# A nanobody interface with Pseudomonas Immunity protein 42

The binder covers a surface of Immunity protein 42, from Pseudomonas, where helices bearing aromatic and acidic side chains meet largely polar loops.

Target sequence: MIFGDPHNFAILIQCFPEWGDSTSKNGIFHFCIDGFFLPEEIKTSTLWVDVYSLLDNSNPLYVFQDDKDIFEKDAKSAFIHMLGMISPELIGEDESEEFEQSYRFQASTENINDSGYAVFAVSDNDLVRVLGARHSKLQQDGGGGCHWERVVSFDVKEAYIEKDKIIGVLAGVRNYYSSI

Starting binder, a 125-residue nanobody (VHH): EVQLLESGGGLVQPGGSLRLSCAASGRTSSLGAMGWFRQAPGKGREFVATIRWDSENTYYGDSVKGRFTISRDNSKNTAYLQMNSLRAEDTAVYYCAAVRAGNRFPFLEHRYDYWGQGTQVTVSS

Folding the sequences together gives this model.
């Protein structure tokens, strides 16, 4: 099921009963921003993790977070700024003693965050700006292990959406999850 | 360094109740959340419940929502898991776990910094 406009902003959530069992509902969960899926890859998600991350009071798509200064930055600068609020290392900077971590603008779910993507939302008046990109890739070590490698140049996708349309998208996701 | 001391496991009949306890000691001021995971034989660890230390917000896995209640006692740095309406499927080793402050949603096992030794819960008719 796709909720919203996939040419601008939407959420894809689909349960596959064969991927789960009596204790889990598994499927796929993606943001769609400017016609692109984030994450790009099809990966099995435990859907309650995505839904509970999305429909939480700390999520800027669920409880809007106004910041005109961030809203007016160019897309790459806004994304770097908000990613740096999570972790300076993700933008190639050392963490200072004064660093205070903030998730205020992070819209991406825990599964999406764990896949090396970030999605942010910031609001001004009736509009919400959504930005998303891959920030890290999981690379295979020569010895059979894995490590995260930072993306140097972000390919940021962005969309502007009215607040009432986001409310409708989240209601669709809630109703779908309740029916499965 | 934080140490977690678990108690309260045991054998119970279906429909019965148990209460698990987890006491934190050491540098507990750095904790952001405490909770439980469980592992049934031949399966991976499953998220059960967590409570945030700063807001007391609670989170439950889908399989236990409505039957289990997590709570805390700040004066003792202790979390409690009240398990009601127990089923055979709840049989597992229950691990207390804690994460440092700064984690947003500690739903995923690899986000947790500190682990207890586990306590067996067996639901058998």
């Amino acid at each position: 099921m796709i909720f919203g406009d996939p040419h601008n902003f939407a959420i894809l959530i689909q349960c596959f009963p064969e991927w789960g069992d009596s204790t889990s509902k598994n499927g796929i969960f993606h943001f769609c921003i400017d016609g692109f899926f984030l994450p790009e890859e099809i990966k099995t998600s435990t859907l309650w993790v995505d839904v509970y991350s999305l429909l939480d009071n700390s999520n800027p798509l669920y409880v809007f977070q106004d910041d005109k200064d961030i809203f007016e930055k160019d897309a790459k600068s806004a994304f770097i700024h908000m990613l740096g609020m999570i972790s300076p290392e993700l933008i190639g900077e050392d963490e200072s003693e004064e660093f205070e971590q903030s998730y205020r603008f992070q819209a991406s779910t825990e599964n999406i965050n764990d896949s090396g993507y970030a999605v942010f939302a910031v609001s001004d008046n009736d509009l919400v700006r959504v930005l998303g990109a891959r920030h890290s890739k999981l690379q295979q070590d020569g010895g059979g292990g894995c490590h995260w490698e930072r993306v140097v140049s972000f390919d940021v996708k962005e969309a502007y959406i009215e607040k009432d349309k986001i409310i409708g998208v989240l209601a669709g996701v809630r109703n779908y999850y309740s029916s499965i | 360094e934080v140490q977690l001391l678990e108690s309260g496991g045991g054998l119970v009949q279906p429909g019965g109740s148990l209460r698990l306890s987890c006491a934190a000691s050491g540098r507990t001021s750095s904790l952001g959340a405490m909770g439980w995971f469980r592992q049934a034989p031949g399966k991976g660890r499953e998220f059960v419940a967590t409570i945030r230390w700063d807001s007391e917000n609670t989170y439950y896995g889908d399989s236990v929502k409505g039957r289990f209640t997590i709570s805390r006692d700040n004066s003792k740095n202790t979390a409690y898991l009240q398990m009601n309406s127990l089923r055979a499927e709840d049989t597992a080793v229950y691990y207390c776990a804690a994460v440092r402050a700064g984690n947003r949603f500690p739903f995923l096992e690899h986000r947790y910094d500190y682990w207890g030794q586990g306590t067996q819960v067996t639901v058998s008719s």

All structures and binding effects described here are computed, and none is measured. Residues are numbered sequentially along each chain, without an antibody numbering scheme.

At the start, the binder's CDR3 loop supplies most of the contacts, joined by Y59 in CDR2 and by F47 and D62 in the framework. Each step edits the incumbent, the best design so far, and only a variant that improves on it is carried forward.

## CDR3 across the target's helices and loops

Step 1. Given the edits G102->A, L108->Y and R111->F, predicted binding drops. In the incumbent, the binder's G102 backbone hydrogen-bonds to target Y103, while its L108 rests against target E110 and D114 and its R111 forms salt bridges with both. Phenylalanine cannot replace that charge pairing, but the variant has no reliable modelled structure, and no single edit can be blamed.

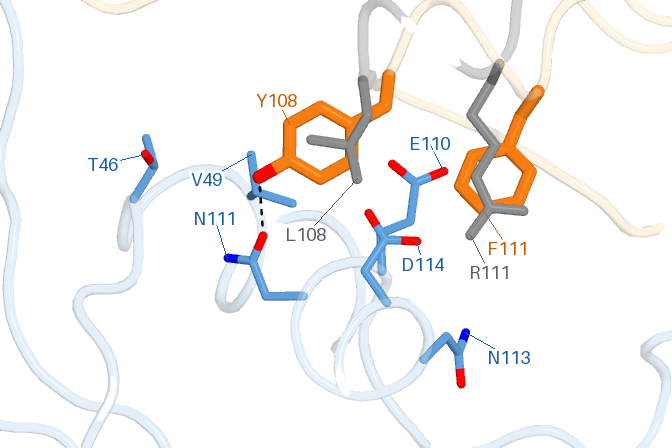
L108->Y and R111->F near target V49, E110 and D114, with old side chains gray, new ones orange and target residues blue. In every panel, a dashed line is a polar contact in that particular model; a bond that most other predictions lack is treated as absent in the text.

Step 2. The binder is changed by F105->W, with essentially no net effect on predicted binding. Phenylalanine lies against target S53, D56 and E110. The larger indole keeps S53 and E110 but trades D56 for T109, and binder K65 gains a hydrogen bond to target Y52. These changes appear to balance, and the starting design remains the incumbent.

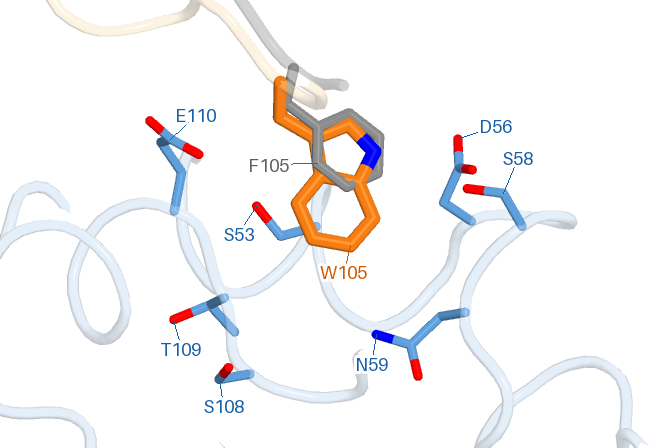
F105->W beside target S53, D56, T109 and E110.

Step 3. If the binder is edited by F107->I and L108->I, it is predicted to bind far less strongly. Binder F107 sits against target W48, V49, Y52 and E110, with binder L108 alongside. The variant cannot be placed with confidence. A smaller, branched side chain plausibly fills this aromatic patch poorly, although the two edits are not separated.

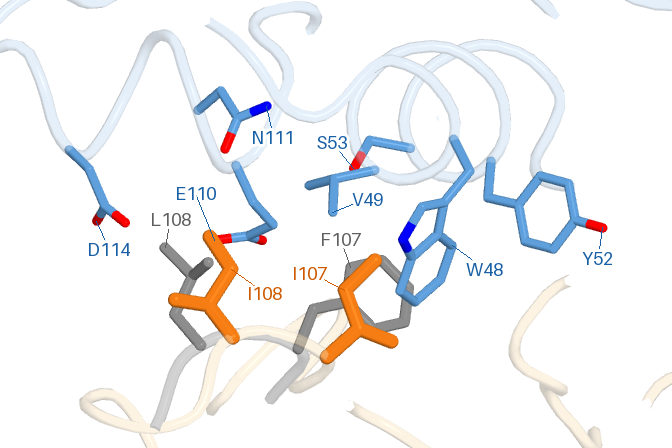
F107->I and L108->I with target W48, V49, Y52 and E110.

Step 4. The R104->Y, P106->V variant is expected to bind more avidly than the incumbent, and both edits are carried forward. Tyrosine keeps arginine's hydrogen bond to target S58 and lies against S58 and Y103, giving up target Q106. Valine grazes target E110, where proline has no lasting contact.

Elsewhere, binder F105 shifts from target S53 and D56 to T109 and N113, binder L108 leaves target D114, and the binder's Y60 backbone hydrogen-bonds to target Y52. Removing proline's backbone constraint may let the loop resettle, but either edit could supply the gain.

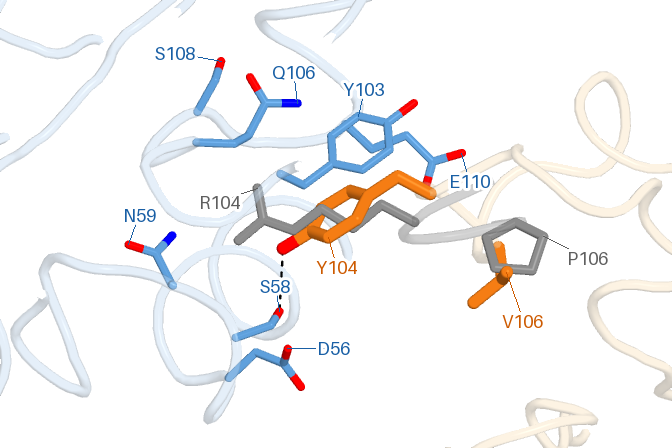
R104->Y and P106->V near target S58, Y103, Q106 and E110.

Step 5. With L108->S, modelled binding drops. Leucine now touches target V49 and E110 and bonds to E110 through its backbone. Serine keeps that bond and adds one from its hydroxyl, but loses the packing, and the bond from binder Y60 to target Y52 also disappears. The polar contact apparently does not repay these losses.

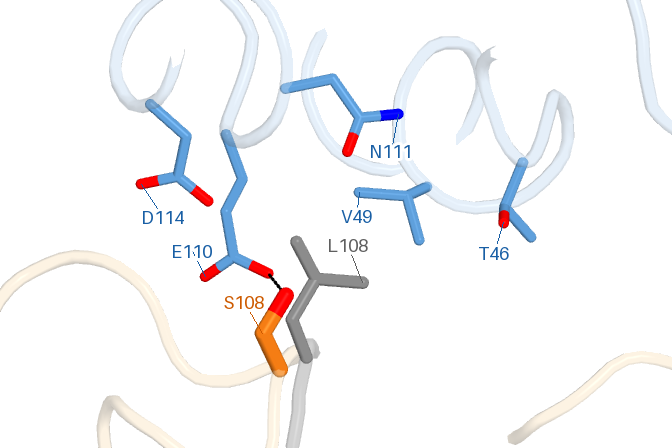
L108->S beside target V49, E110 and D114.

Step 6. The edits are Y104->K and L108->V, and the computed result is impaired binding. Lysine still lies along target S58 and Y103, but exchanges the S58 hydrogen bond for one to the target's Q106 backbone. Valine retains contact with target V49 and E110 without the backbone bond to E110. Either lost bond, or the missing tyrosine ring, may outweigh a new contact between binder F107 and target E110.

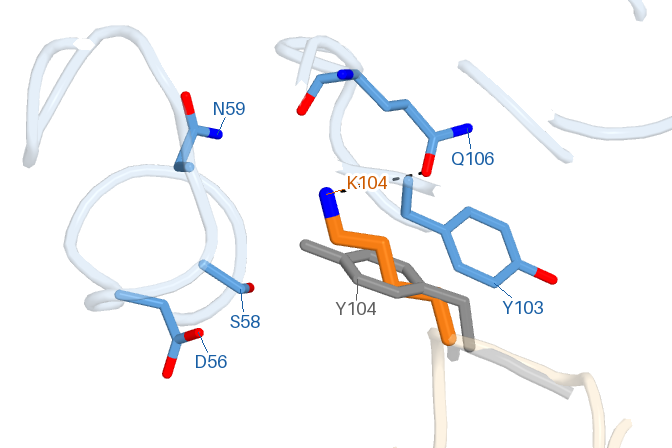
Y104->K among target S58, Y103 and Q106.

Step 7. If the incumbent receives F105->W, it is predicted to bind far more strongly, and this edit is carried forward. Tryptophan preserves phenylalanine's contacts with target T109, E110 and N113 and extends to Q106. The same edit is neutral in step 2, which suggests that the binder loop carrying Y104 and V106 presents the ring where its extra area is useful.

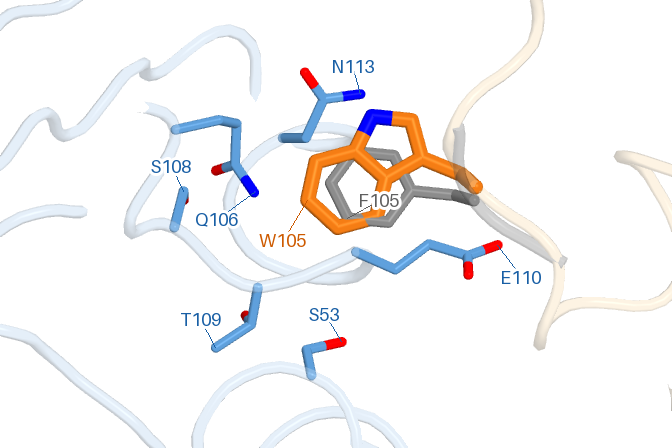
F105->W beside target Q106, T109, E110 and N113.

## CDR3 contact residues and their neighbours

Step 8. The N103->V variant is expected to bind less avidly than the incumbent. Neither side chain touches the target consistently, so direct contacts do not explain the result. Binder Y59 loses its packing against target D56, and binder Y60 its backbone bond to target Y52, suggesting an indirect change in how the nanobody sits.

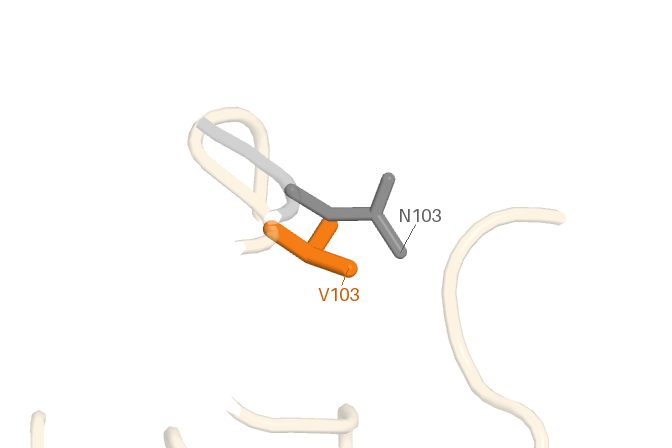
N103->V in the binder, with no target residue close enough to be drawn.

Step 9. Given Y104->Q, predicted binding falls sharply. In this incumbent, tyrosine lies against target S58, Y103 and Q106 and hydrogen-bonds to S58 and Q106. Glutamine still reaches Y103 and Q106, bonding to the latter's backbone, but loses S58 entirely. A rigid ring tipped with a hydroxyl seems better able to span these two target loops.

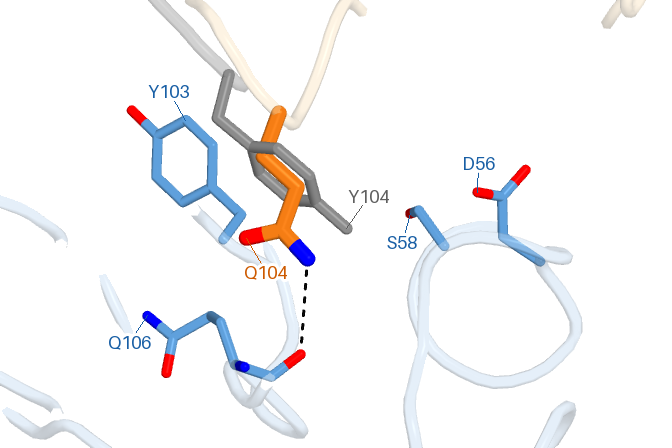
Y104->Q with target D56, S58, Y103 and Q106.

Step 10. The binder is changed by L108->G, and what follows is weaker modelled binding. The backbone hydrogen bond to target E110 survives, as it needs no side chain, but leucine's packing against target V49 and E110 is gone. As with serine, the loss of that nonpolar contact is the likely cost.

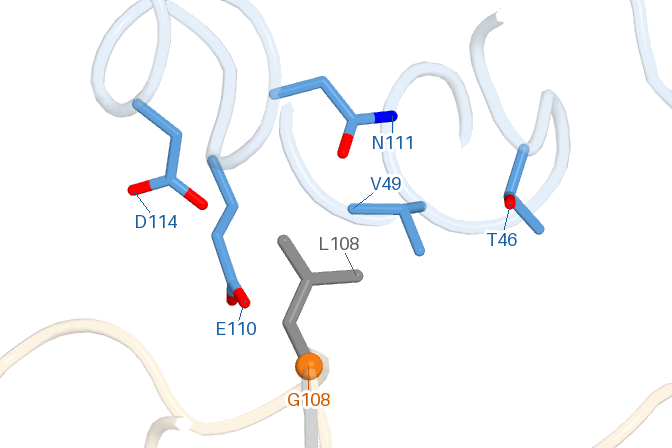
L108->G near target V49, E110 and D114.

Step 11. If V99->A accompanies L108->G, the binder is predicted to bind far less strongly. No dependable bound arrangement emerges. Glycine again removes the side chain that meets target V49 and E110, whereas binder V99 has no persistent target contact. The deeper fall than in step 10 points to an indirect role for valine.

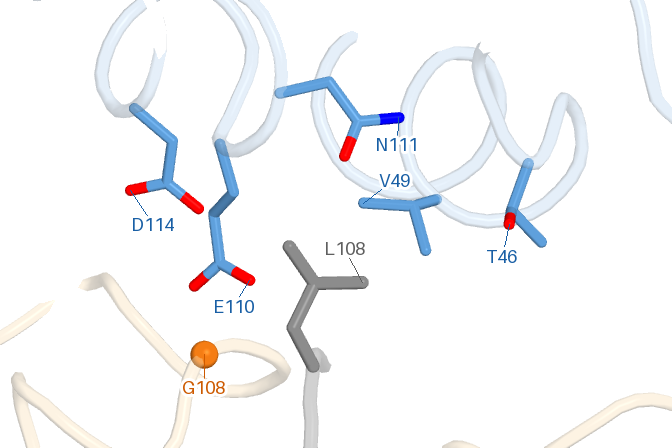
L108->G with target T46, V49, E110 and N111.

Step 12. The F107->G, R111->K variant is expected to bind far less avidly than the incumbent. Glycine removes the ring that meets target W48, V49 and Y52, while lysine keeps the charge facing target E110 and D114. The variant's placement is uncertain. Losing the ring is chemically the more drastic change, though its share is not isolated.

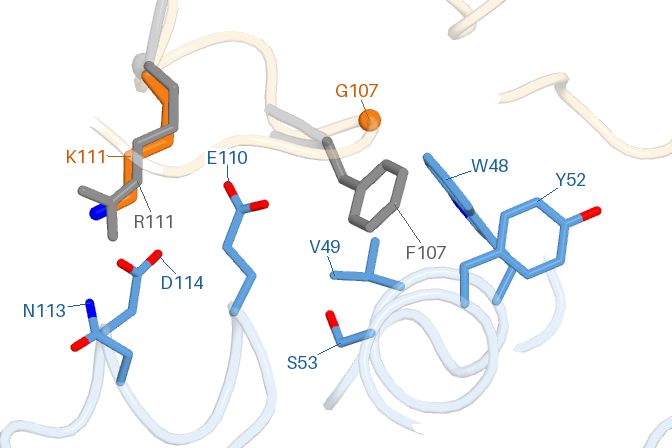
F107->G and R111->K, overlaid on the earlier design's pose, near target W48, Y52, E110 and D114.

Step 13. With G102->F, Y104->D and R111->S, computed binding drops steeply. A bulky ring replaces a glycine that only brushes target Q101 and Y103, aspartate replaces the tyrosine spanning the target loops, and serine cannot form salt bridges with target E110 and D114. The more negative loop may suit this acidic surface poorly, but there is no trustworthy model of the complex to show it.

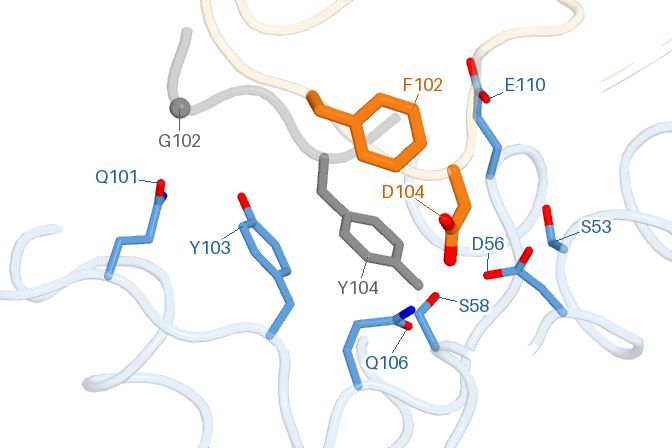
Y104->D and G102->F, overlaid on the earlier design's pose, near target S58, Q101, Y103 and Q106.

Step 14. The binder receives G102->S and W105->D, and the prediction is severe impairment. Serine adds a small side chain near target Q101 and Y103. Aspartate removes the indole covering target Q106, T109, E110 and N113, and may be repelled by E110. This remains an inference, since the edits are paired and the binding geometry is unresolved.

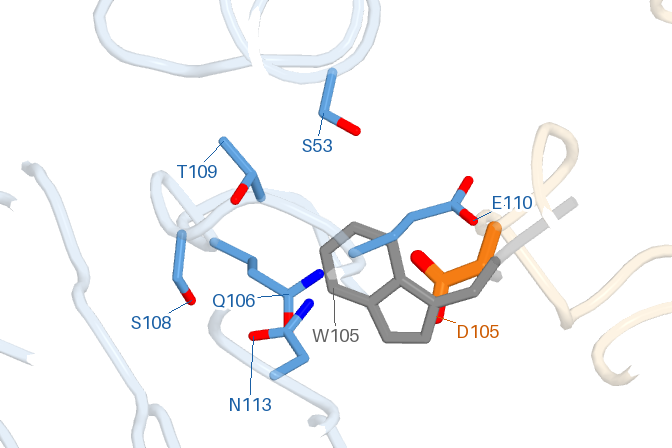
W105->D beside target Q106, T109, E110 and N113.

Step 15. If the only edit is V99->A, the binder is predicted to bind far less strongly. Neither residue holds a target contact, yet the interface shifts. Binder Y59 and Y60 lose hydrogen bonds to target D56 and Y52, and binder D62 moves its packing from target Y177 to Y52. Binder W105 and F107 gain contacts with target D114 and E110, respectively. Valine may brace CDR3 from within and so help orient the whole nanobody.

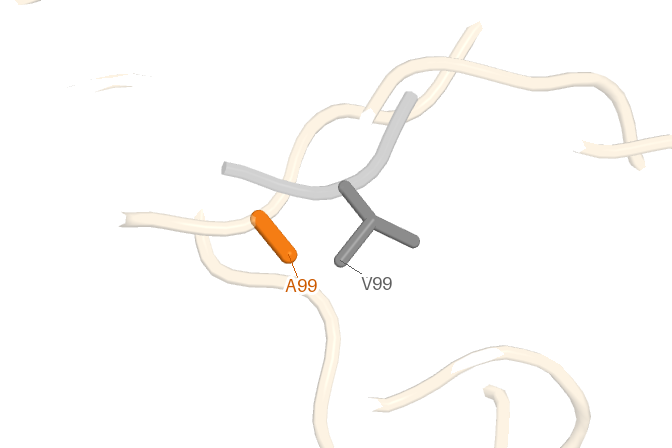
V99->A in the binder, with no target residue near enough to appear.

## Around target S58 and the acidic pair E110 and D114

Step 16. The Y104->Q, R111->K variant is expected to bind less avidly than the incumbent. Glutamine here bonds to target S58 and touches Y103 but loses Q106. Lysine pairs only with target D114, where arginine also engages E110, and binder F107 gains contact with target E110. The decline is milder than for Y104->Q alone, so lysine is not evidently harmful.

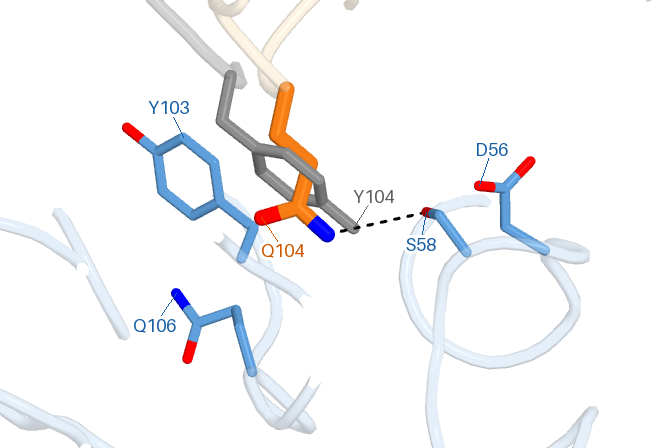
Y104->Q near target S58, Y103 and Q106.

Step 17. Given Y104->H and L108->Q, predicted binding falls steeply. Histidine touches only target Y103, lacking tyrosine's hydrogen bonds to S58 and Q106. Glutamine preserves leucine's contacts and adds a bond to target N111. Binder R111 gains packing against target E110, but bonds from binder K65 to target Y52 and from the binder's V106 backbone to target E110 are lost. The contacts implicate histidine more, without isolating it.

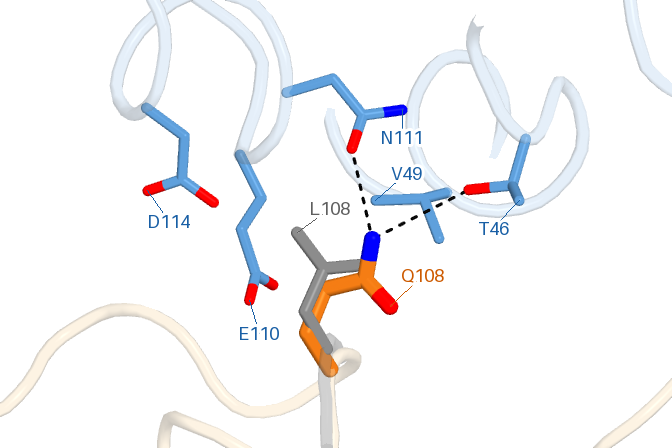
L108->Q beside target V49, E110 and N111.

Step 18. The binder is changed by T58->P, L108->G and R111->Y. Predicted binding is enhanced, and all three edits are kept. Tyrosine replaces arginine's salt bridges by lying against target E110 and D114 and hydrogen-bonding to N113 and D114. Glycine retains only the backbone bond to target E110, and binder position 58, in CDR2, has no stable contact before or after.

Binder D62 gains contact with target W48, and binder F107 with target E110, while binder Y60 and K65 lose hydrogen bonds to target Y52. Since L108->G alone is unfavorable, tyrosine, proline or both presumably compensate, perhaps with glycine making room for the ring.

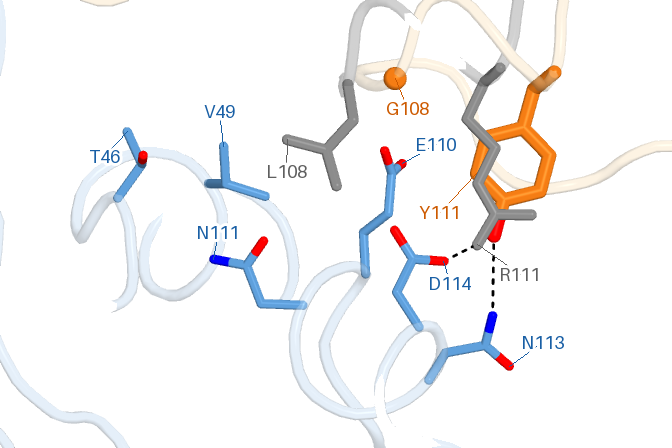
R111->Y and L108->G with target V49, E110, N113 and D114.

## The whole interface

The best design comes from step 18 and is predicted to bind far more strongly than the start. It carries T58->P, R104->Y, F105->W, P106->V, L108->G and R111->Y.

Its sequence is: EVQLLESGGGLVQPGGSLRLSCAASGRTSSLGAMGWFRQAPGKGREFVATIRWDSENPYYGDSVKGRFTISRDNSKNTAYLQMNSLRAEDTAVYYCAAVRAGNYWVFGEHYYDYWGQGTQVTVSS

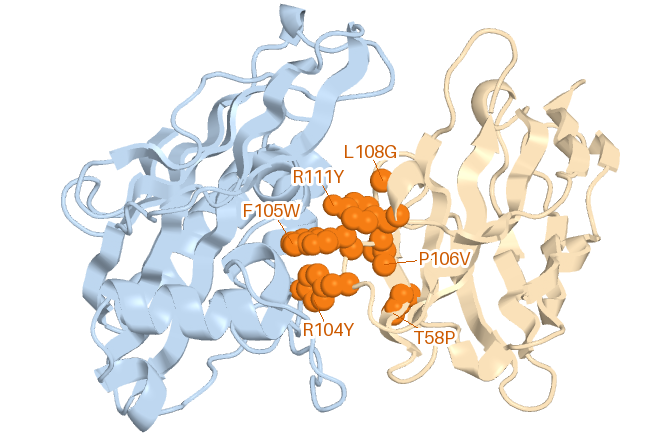
The whole complex, with the target pale blue, the binder pale orange and side chains that differ from the start as orange spheres.

The predictions favor an aromatic CDR3. Binder position 104 suits a tyrosine that reaches target S58 and lies against Y103. In a loop with Y104 and V106, position 105 suits a tryptophan covering target Q106, T109, E110 and N113. Binder F107 fits the patch of target W48, V49 and Y52, although its replacements are tested only alongside other edits. The binder backbone at 106 to 108 hydrogen-bonds to target E110, and binder F47, Y59, D62 and K65 extend the interface over target W48, D56, Y177 and Y52.

Facing target E110 and D114, the predictions favor leucine at binder position 108 when 111 is arginine, and rank G108 with Y111 and P58 higher still, so a salt bridge is not essential. They disfavor smaller or acidic replacements for the aromatic residues, and trimming L108 on its own. They also favor keeping binder V99 and N103, where edits weaken modelled binding even though neither residue steadily touches the target.